Side-chain swaps in a minibinder against a Vibrio DUF695 domain-containing protein

Target sequence: MSLNLEETAWSIAQGRTPEYKFEIRFRQFKEKPPTTEYGQRLNIFWEMSDVLSNGFPNKSELDKLHDFENRLIEAVENDEFSIMSMVLTGNGERELVFHTPDPQEFVSRLSSMPQEQVPYPIQINLNEDPEWDYYFDEISNIRGA

Starting binder sequence: VTRAERRRDKRRRERELREALAAAGIPVDPDLRLWPIIVHSDDDPDLRVIVRAEHGGRRYLAVLDAEADEWTVERLD

Modelled complex:
């Protein structure tokens, strides 16, 4: 099955709570993605060190995030093993949302990709999400606003 | 799972890893370098955690078998 991820588009939504600004970058799919096959959701939370007063990363932090994200996408998405659906930024944290059939293989690929002198400042949550409720609920909130 | 819960679980697993490395005869001192990939899940006990470690120019792979709650440590070179 080919997902044609190269043909998907990314969109940006921005918002705020009383406490902080946030930004959501999300993928738009031409056809319903195979959510049951990619039914395991990994939320990767990057804890920023170099943060502007508004809670967003400065240039140095953005460079580190860019390198990490490119390596990870190459490791887990370029062969359509997993699908990244959203990137949420704000409050000194960036969250990458991936969907995969095999979270143990996902973690293995993450461990085997290039590392830096210090560990990436990440924390990972894993949940079953065979309908992609996390993604579709967020998209619904964006469009309903 | 809250941010605070994620941090607590990470600290616990990092402590366990250091104990496993020590039990395998790897010195736990400032020269020890770790690249942990630790996943927090209440609902998937079968998930493995993989950690690369380096000490004294030697490389190791530590893998947690979450079902057995046991670490294995293998020298890579």
């Amino acid at each position: 099955m080919s997902l044609n991820l190269e043909e998907t588009a990314w969109s940006i939504a921005q918002g705020r709570t009383p406490e902080y600004k946030f930004e959501i970058r999300f993928r738009q799919f031409k056809e319903k993605p195979p959510t049951t096959e990619y039914g395991q959701r990994l939320n990767i939370f990057w804890e920023m060190s170099d943060v502007l007063s508004n809670g967003f990363p400065n240039k140095s932090e953005l460079d580190k995030l860019h390198d990490f994200e490119n390596r990870l996408i190459e490791a887990v998405e370029n062969d359509e093993f997993s699908i990244m659906s959203m990137v949420l930024t704000g409050n000194g944290e960036r969250e990458l949302v991936f969907h995969t059939p095999d979270p143990q293989e996902f973690v293995s690929r993450l461990s085997s990709m290039p590392q830096e002198q210090v560990p990436y400042p990440i924390q990972i949550n894993l949940n079953e999400d065979p309908e992609w409720d996390y993604y579709f609920d967020e998209i619904s909130n964006i469009r309903g606003a | 799972v809250t941010r605070a819960e994620r941090r607590r679980d990470k600290r616990r697993r990092e402590r366990e890893l250091r104990e496993a490395l020590a039990a395998a005869g790897i010195p736990v001192d400032p020269d020890l370098r770790l690249w942990p990939i630790i996943v927090h899940s209440d609902d998937d006990p079968d998930l493995r955690v993989i950690v690369r470690a380096e000490h004294g120019g030697r490389r190791y792979l530590a893998v947690l078998d979450a079902e057995a709650d046991e670490w294995t440590v293998e020298r890579l070179d």

All structures and effects on binding described here were predicted by computer, and none was measured experimentally.

The first design made the swaps L17V, L47P and L64Y in the binder. L47, in a loop, had rested against target P103, Q104 and L126, whereas L17 in the helix and L64 in the third strand had no stable target contacts. The modelled interface improved, and this design became the parent sequence. None of the new side chains engaged the target, but binder V39 now reached target L126 in place of S41, and D42 gained packing and a backbone hydrogen bond with target N127. Proline may have reshaped the loop, although its effect was not isolated.

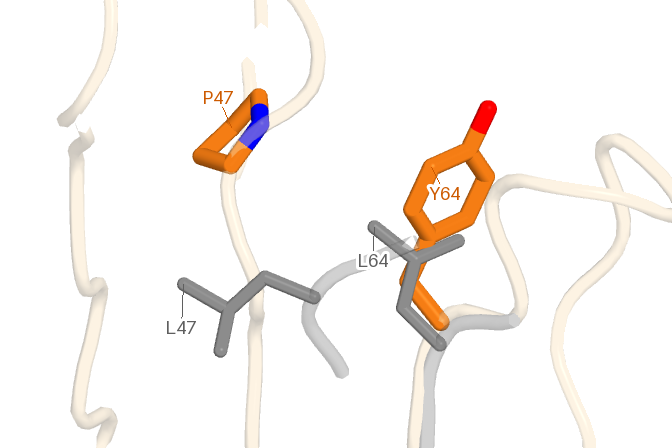
L47P and L64Y, with the old binder overlaid on the new pose, old side chains gray and new ones orange; target residues, blue in these close-ups, are too distant to appear here. Only one of the repeated predictions is pictured each time, with dashes for its possible hydrogen bonds; only those that persist from model to model count as bonds in the text.

V1F and R52V were tested together. V1, at the binder's N terminus, had only grazed target N125, while R52 in the second strand had hydrogen-bonded to target S111 and S112. Predicted binding was greatly reduced, and no reliable complex was obtained. Valine cannot reproduce arginine's reach or side-chain hydrogen bonds, which may account for the loss, though the bulky terminal phenylalanine could also have contributed.

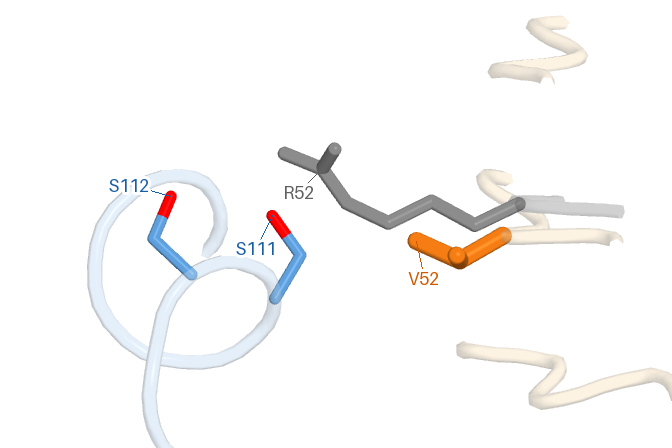
R52V with target S111 and S112.

Another design combined R3A, R7N and I37M. In the binder helix, R3 had formed a salt bridge with target E93 and hydrogen bonds to the backbone of N91 and G92, and R7 had paired with target E47. I37, in the first strand, had lain against target V107, L110 and S111. The combination was computed to be highly unfavorable, leaving the binder's placement uncertain. Removing positive charges that faced target glutamates was a plausible cause, but the methionine could not be assessed separately.

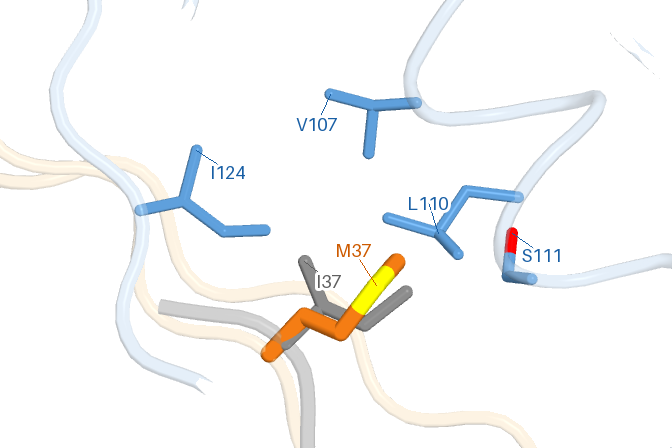
I37M with target V107, L110, S111 and I124.

The swaps I38S, S41P and D42R altered the binder's first strand and the following loop. I38 had made marginal contact with target I124, S41 had hydrogen-bonded to the backbone of target L126, and D42 had packed and made a backbone hydrogen bond with target N127. The modelled interface deteriorated sharply, with no dependable binding geometry. Proline lacks an amide hydrogen and restricts the backbone, so it may have disturbed this segment, as may the charge reversal beside it or the loss of a strand-favoring isoleucine.

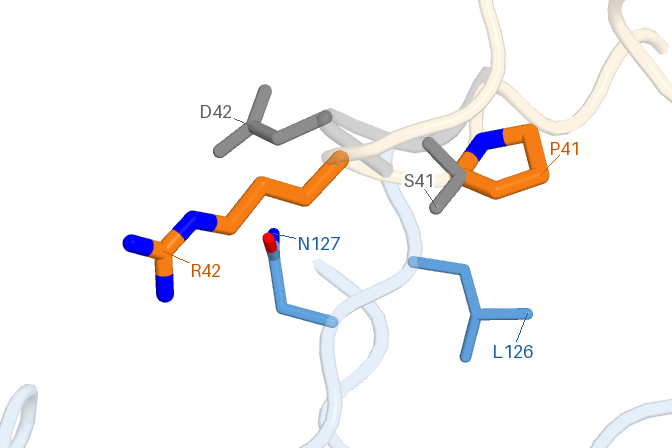
D42R and S41P with target L126 and N127.

Next came I37L and R48Q. Binder I37 had sat against V107, L110 and S111 of a target helix, and R48, in the second strand, against target Q104. This pair was predicted to strengthen binding and was carried forward. L37 kept target L110 and reached I122 and I124, Q48 hydrogen-bonded to target Q104, and binder R3 added a salt bridge to target E47. Leucine branches farther from the backbone than isoleucine and may have better suited this hydrophobic surface, although the glutamine could equally have contributed.

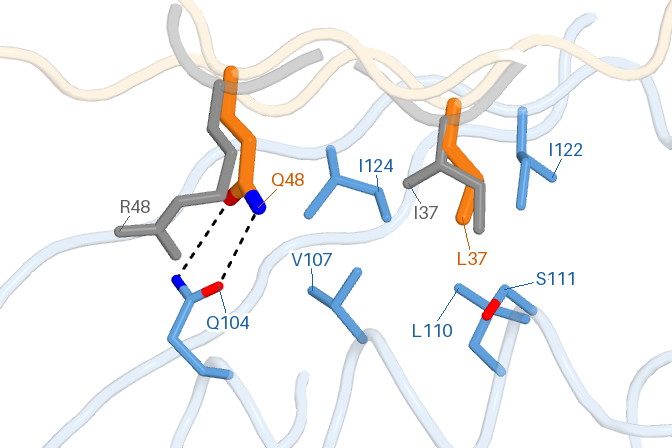
I37L and R48Q with target Q104, V107, L110, S111, I122 and I124.

I38L was then paired with R52G. The backbone of binder I38 had hydrogen-bonded to that of target I124, and R52 now only brushed target S111 and Q115. Predicted binding fell steeply, and the complex could not be modelled with confidence. Leucine preserves the backbone groups needed for strand pairing, so suspicion fell more on glycine, which tends to destabilize strands.

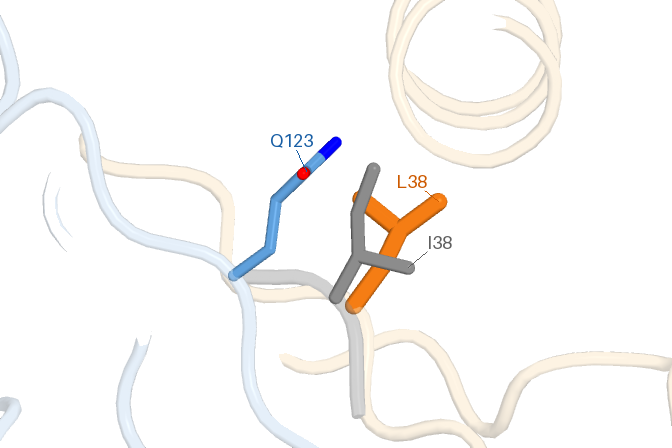
I38L with target Q123.

A further design introduced Q48G and R52V into the binder's second strand. Q48 had hydrogen-bonded to target Q104, and R52 had lain at the margin of target S111 and Q115. The modelled interface deteriorated markedly. Neither new residue held a stable target contact, and new packing between binder I50 and target V107 did not compensate. The repeated losses suggested that position 52 needed a long, polar side chain, although its light contacts explained this poorly and glycine was again a possible cause.

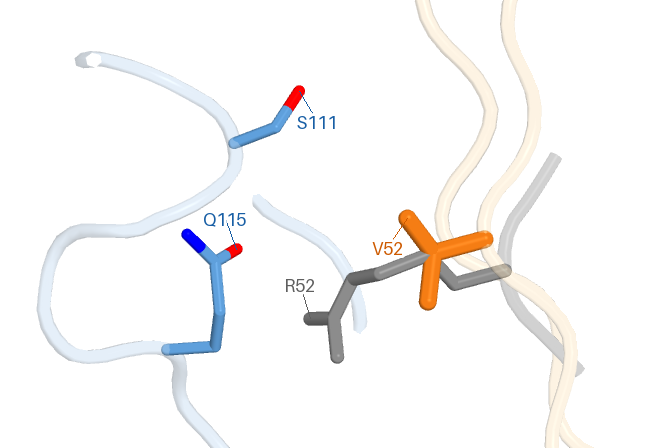
R52V with target S111 and Q115.

In the design with S41Q and R52K, the swaps replaced a serine bonded to the backbone of target L126 and the arginine skirting target S111 and Q115. Predicted binding was essentially unchanged, and the parent sequence was kept. Q41 leaned on target L126 and K52 hydrogen-bonded to the backbone of target S111, while binder D42 lost its backbone bond to target N127. Lysine retains a long reach and positive charge, which may be why it was tolerated here.

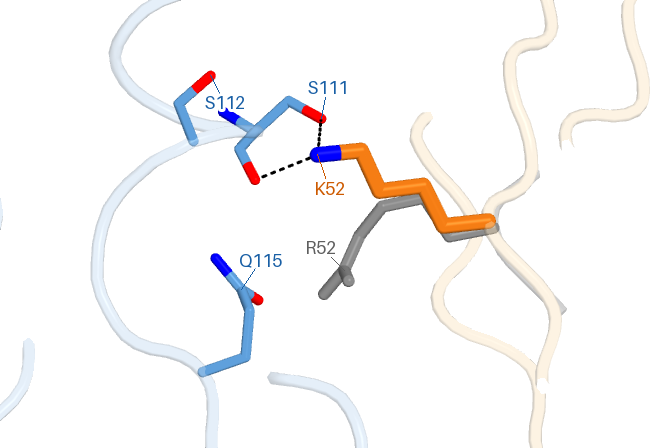
R52K with target S111, S112 and Q115.

R7K and D42L changed the binder's salt-bridge partner for target E47 and the loop aspartate that packed and hydrogen-bonded against target N127. Together they were computed to be strongly unfavorable. K7 preserved the salt bridge, but L42 kept only the packing, and binder D43 came close to the like-charged target E128. The lost backbone bond had been tolerated before, so charge repulsion or a hydrophobic residue in this polar loop seemed likelier explanations, without excluding a cost from lysine.

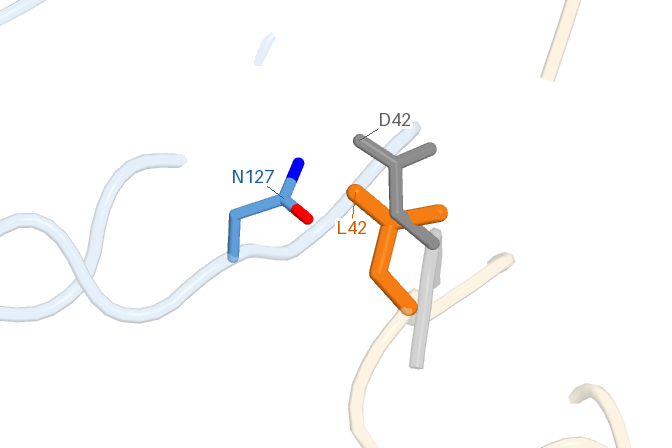
D42L with target N127.

Tyrosines were introduced by R7Y and P36Y. Binder R7 had paired with target E47, and P36, in the first strand, had rested on target P119. The design was predicted to weaken binding severely and yielded no trustworthy complex. Tyrosine cannot supply the charge that complemented E47, and its large ring may have fitted poorly where the prolines had met. Either change could have been responsible.

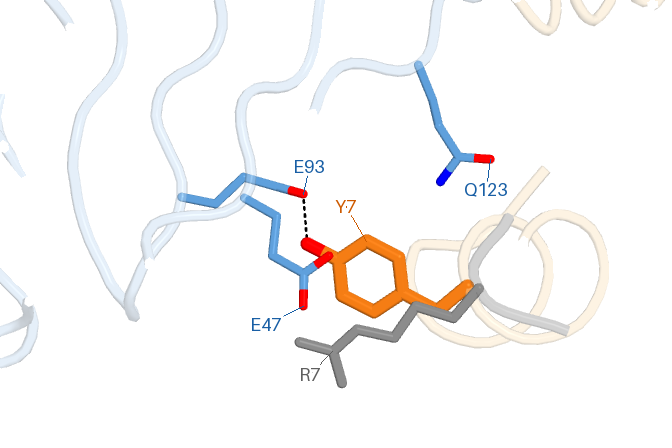
R7Y with target E47, E93 and Q123.

The next design carried R3M and H40Y. Binder R3 had formed salt bridges with target E47 and E93 and bonded to the backbone of N91, while H40 had paired through its backbone with target I124 and L126. The modelled interface held about level, and the parent sequence stayed. Y40 kept the strand pairing, and M3 lay against target E47 and Q123. Binder R6 lost contacts with target F45, E93 and the Q123 backbone but hydrogen-bonded to N125, while binder V39 reached target V107 and R52 bonded to the target M113 backbone. These gains may have offset the lost salt bridges.

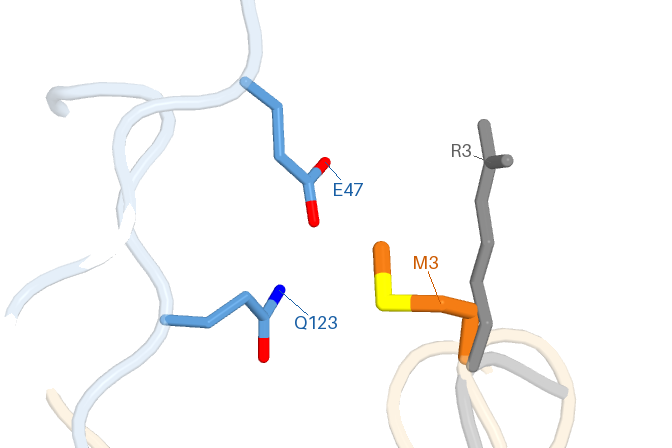
R3M with target E47 and Q123, with the old binder overlaid on the new pose.

R13Y, I38L and I50Q were made together. Binder R13, in the helix, had no lasting target contact, I38 had paired with the backbone of target I124, and I50, in the second strand, had just reached target V107. Predicted binding was improved, making this the new parent sequence. L38 maintained the pairing, and Y13 and Q50 stayed clear of the target. Binder H40 gained a hydrogen bond to the target I124 backbone, while the bonds from S41 to target L126 and Q48 to target Q104 disappeared. These contacts did not clearly explain the gain, but the tolerance of L38 pointed further toward R52G in the earlier loss.

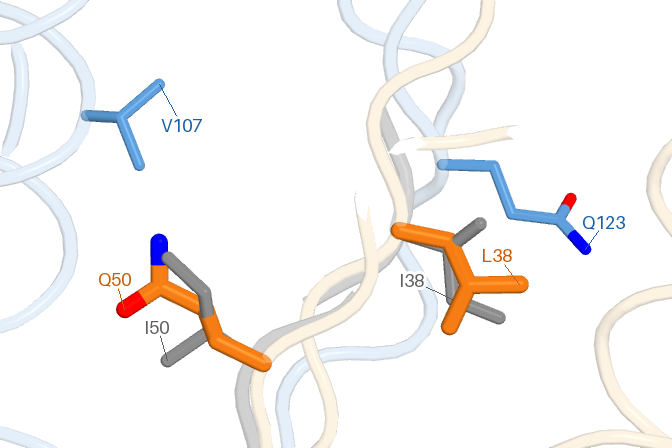
I38L and I50Q with target V107 and Q123.

With V1L and R33T, the design replaced the binder's terminal valine, in slight contact with target N125, and a first-strand arginine hydrogen-bonded to target Q117. The swaps were predicted to weaken binding and were not retained. L1 remained peripheral, and T33 scarcely reached target Q117. Threonine was probably too short to maintain the hydrogen bond to this target loop.

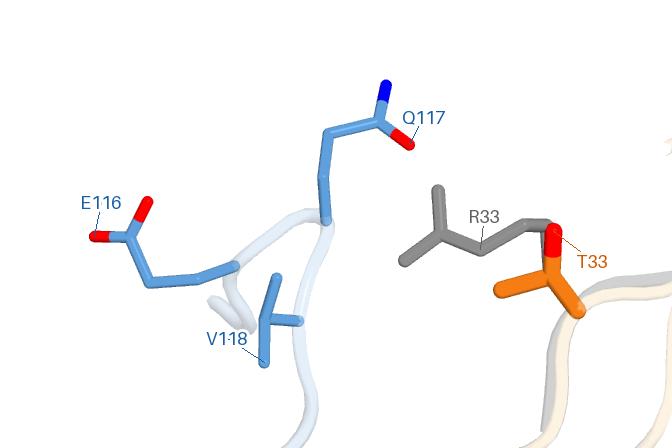
R33T with target E116, Q117 and V118.

R3L and H40F followed. Binder R3 had engaged target E47, E93, N91 and G92, and H40 had paired with target I124 and L126 while making an additional bond to the I124 backbone. The modelled interface deteriorated substantially. F40 kept only the strand pairing, and L3 lost stable contact. Binder R6 exchanged target F45 and E93 for hydrogen bonds to Q123 and N125, R7 lost target E47, and V39 gained target V107. Unlike the design with M3 and Y40, this one left the helix without its salt bridge from R7 or replacement packing at position 3, which may explain the difference.

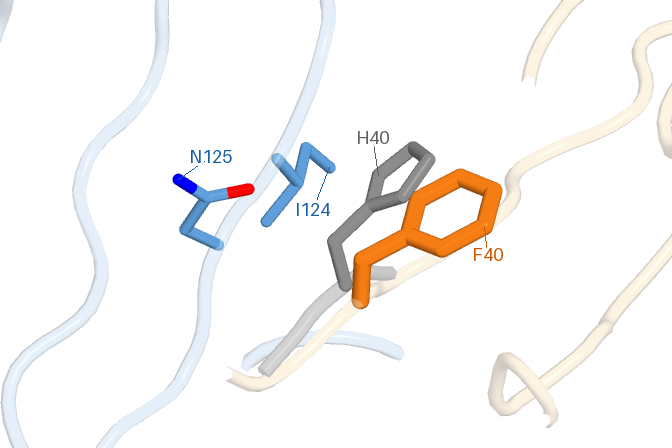
H40F with target I124 and N125.

Both V39M and D42E lengthened a binder side chain. V39, in the first strand, had nestled against target I124 and L126, and D42 had packed and hydrogen-bonded with target N127. Predicted binding was reduced. M39 kept the old contacts and added target V107, and E42 still engaged target N127, but binder H40 lost its additional bond to the target I124 backbone. The extra bulk may have shifted the paired strands, so a broader contact surface brought no benefit.

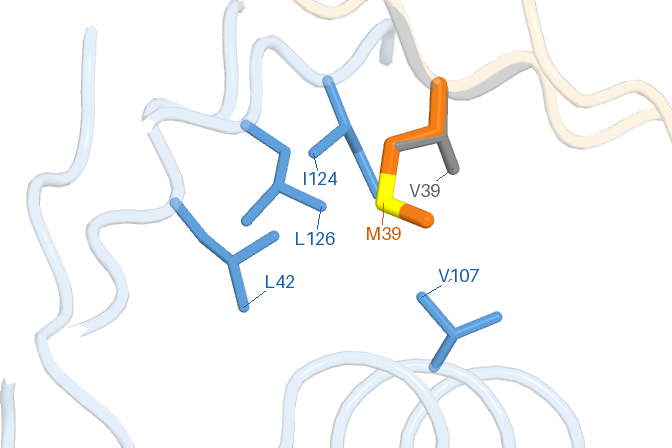
V39M with target L42, V107, I124 and L126.

Aromatic residues entered through R6F and V39Y. Binder R6, in the helix, had lain against target F45 and Q123, with a salt bridge to E93 and a backbone bond to Q123, and V39 had contacted target I124 and L126. The result was computed to be very unfavorable, with no well-defined complex. Phenylalanine removed a complementary charge, and tyrosine may have crowded a site suited to valine, but their effects were not separated.

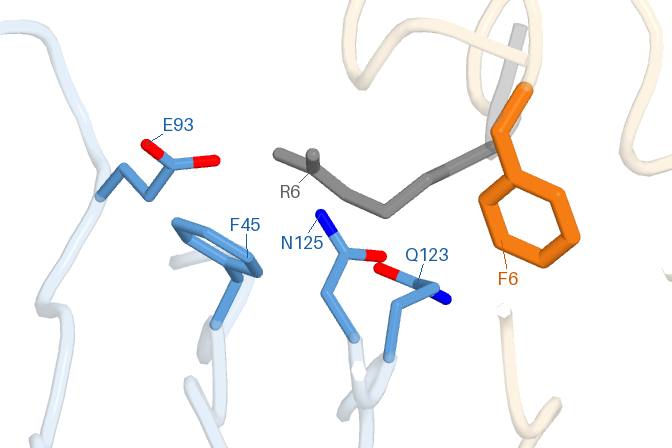
R6F with target F45, E93, Q123 and N125.

The swaps D9N and D44A removed acidic groups from the binder's helix and the loop after its first strand. Neither aspartate had made steady contact with the target. The modelled interface improved, and both swaps were adopted. The new residues also stayed off the target, but binder H40 now packed against target Q123, and S41 recovered its bond to the target L126 backbone. Less negative charge may have eased the approach to an acidic target, though the contacts did not establish this.

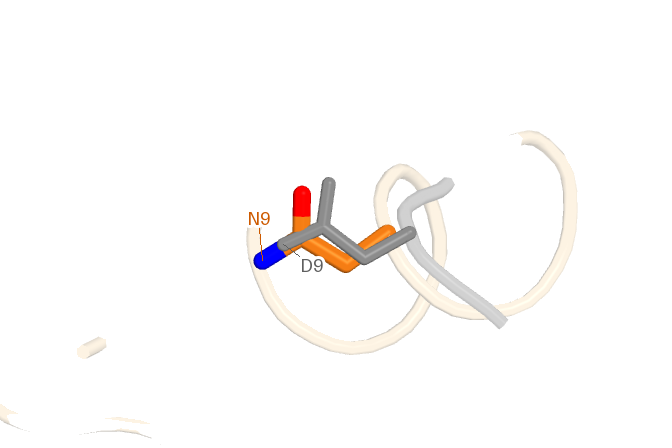
D9N, with no target residue near enough to be shown.

That design was the best overall, with a confidently modelled interface and predicted binding far better than at the start. It carried D9N, R13Y, L17V, I37L, I38L, D44A, L47P, R48Q, I50Q and L64Y.

Final binder sequence: VTRAERRRNKRRYEREVREALAAAGIPVDPDLRLWPLLVHSDDAPDPQVQVRAEHGGRRYLAVYDAEADEWTVERLD

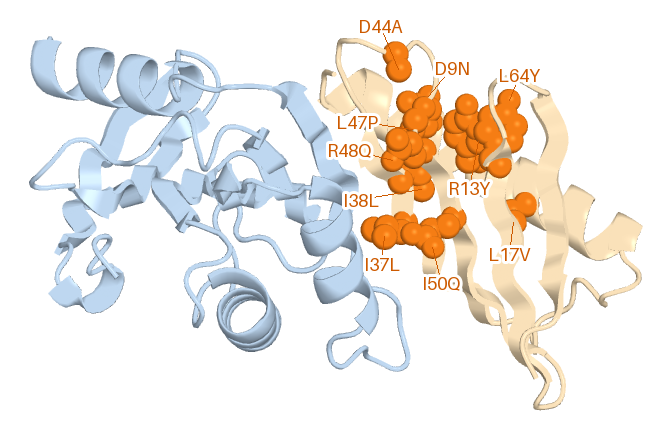
The final complex, with the target pale blue, the binder pale orange and side chains that differ from the start as orange spheres.

The predictions favored a binder that paired its backbone with the target strand from I124 to N127, using positions 38 to 42. Leucine at 38, compact hydrophobic valine at 39, histidine at 40, serine at 41 and aspartate at 42 suited this segment, with W35 and P36 resting on target P119. They also favored arginines at binder positions 3, 6 and 7 facing target E47 and E93, although methionine at 3 was tolerated alongside Y40. Arginine at 33 and arginine or lysine at 52 appeared worth keeping, despite having no steady contact in the final model, and fewer acidic groups at the periphery seemed helpful. Since swaps were always combined, the changes to avoid remained inferences: stripping positive charge from the helix face, enlarging position 39, placing proline at 41, replacing D42, and putting glycine or valine at 52.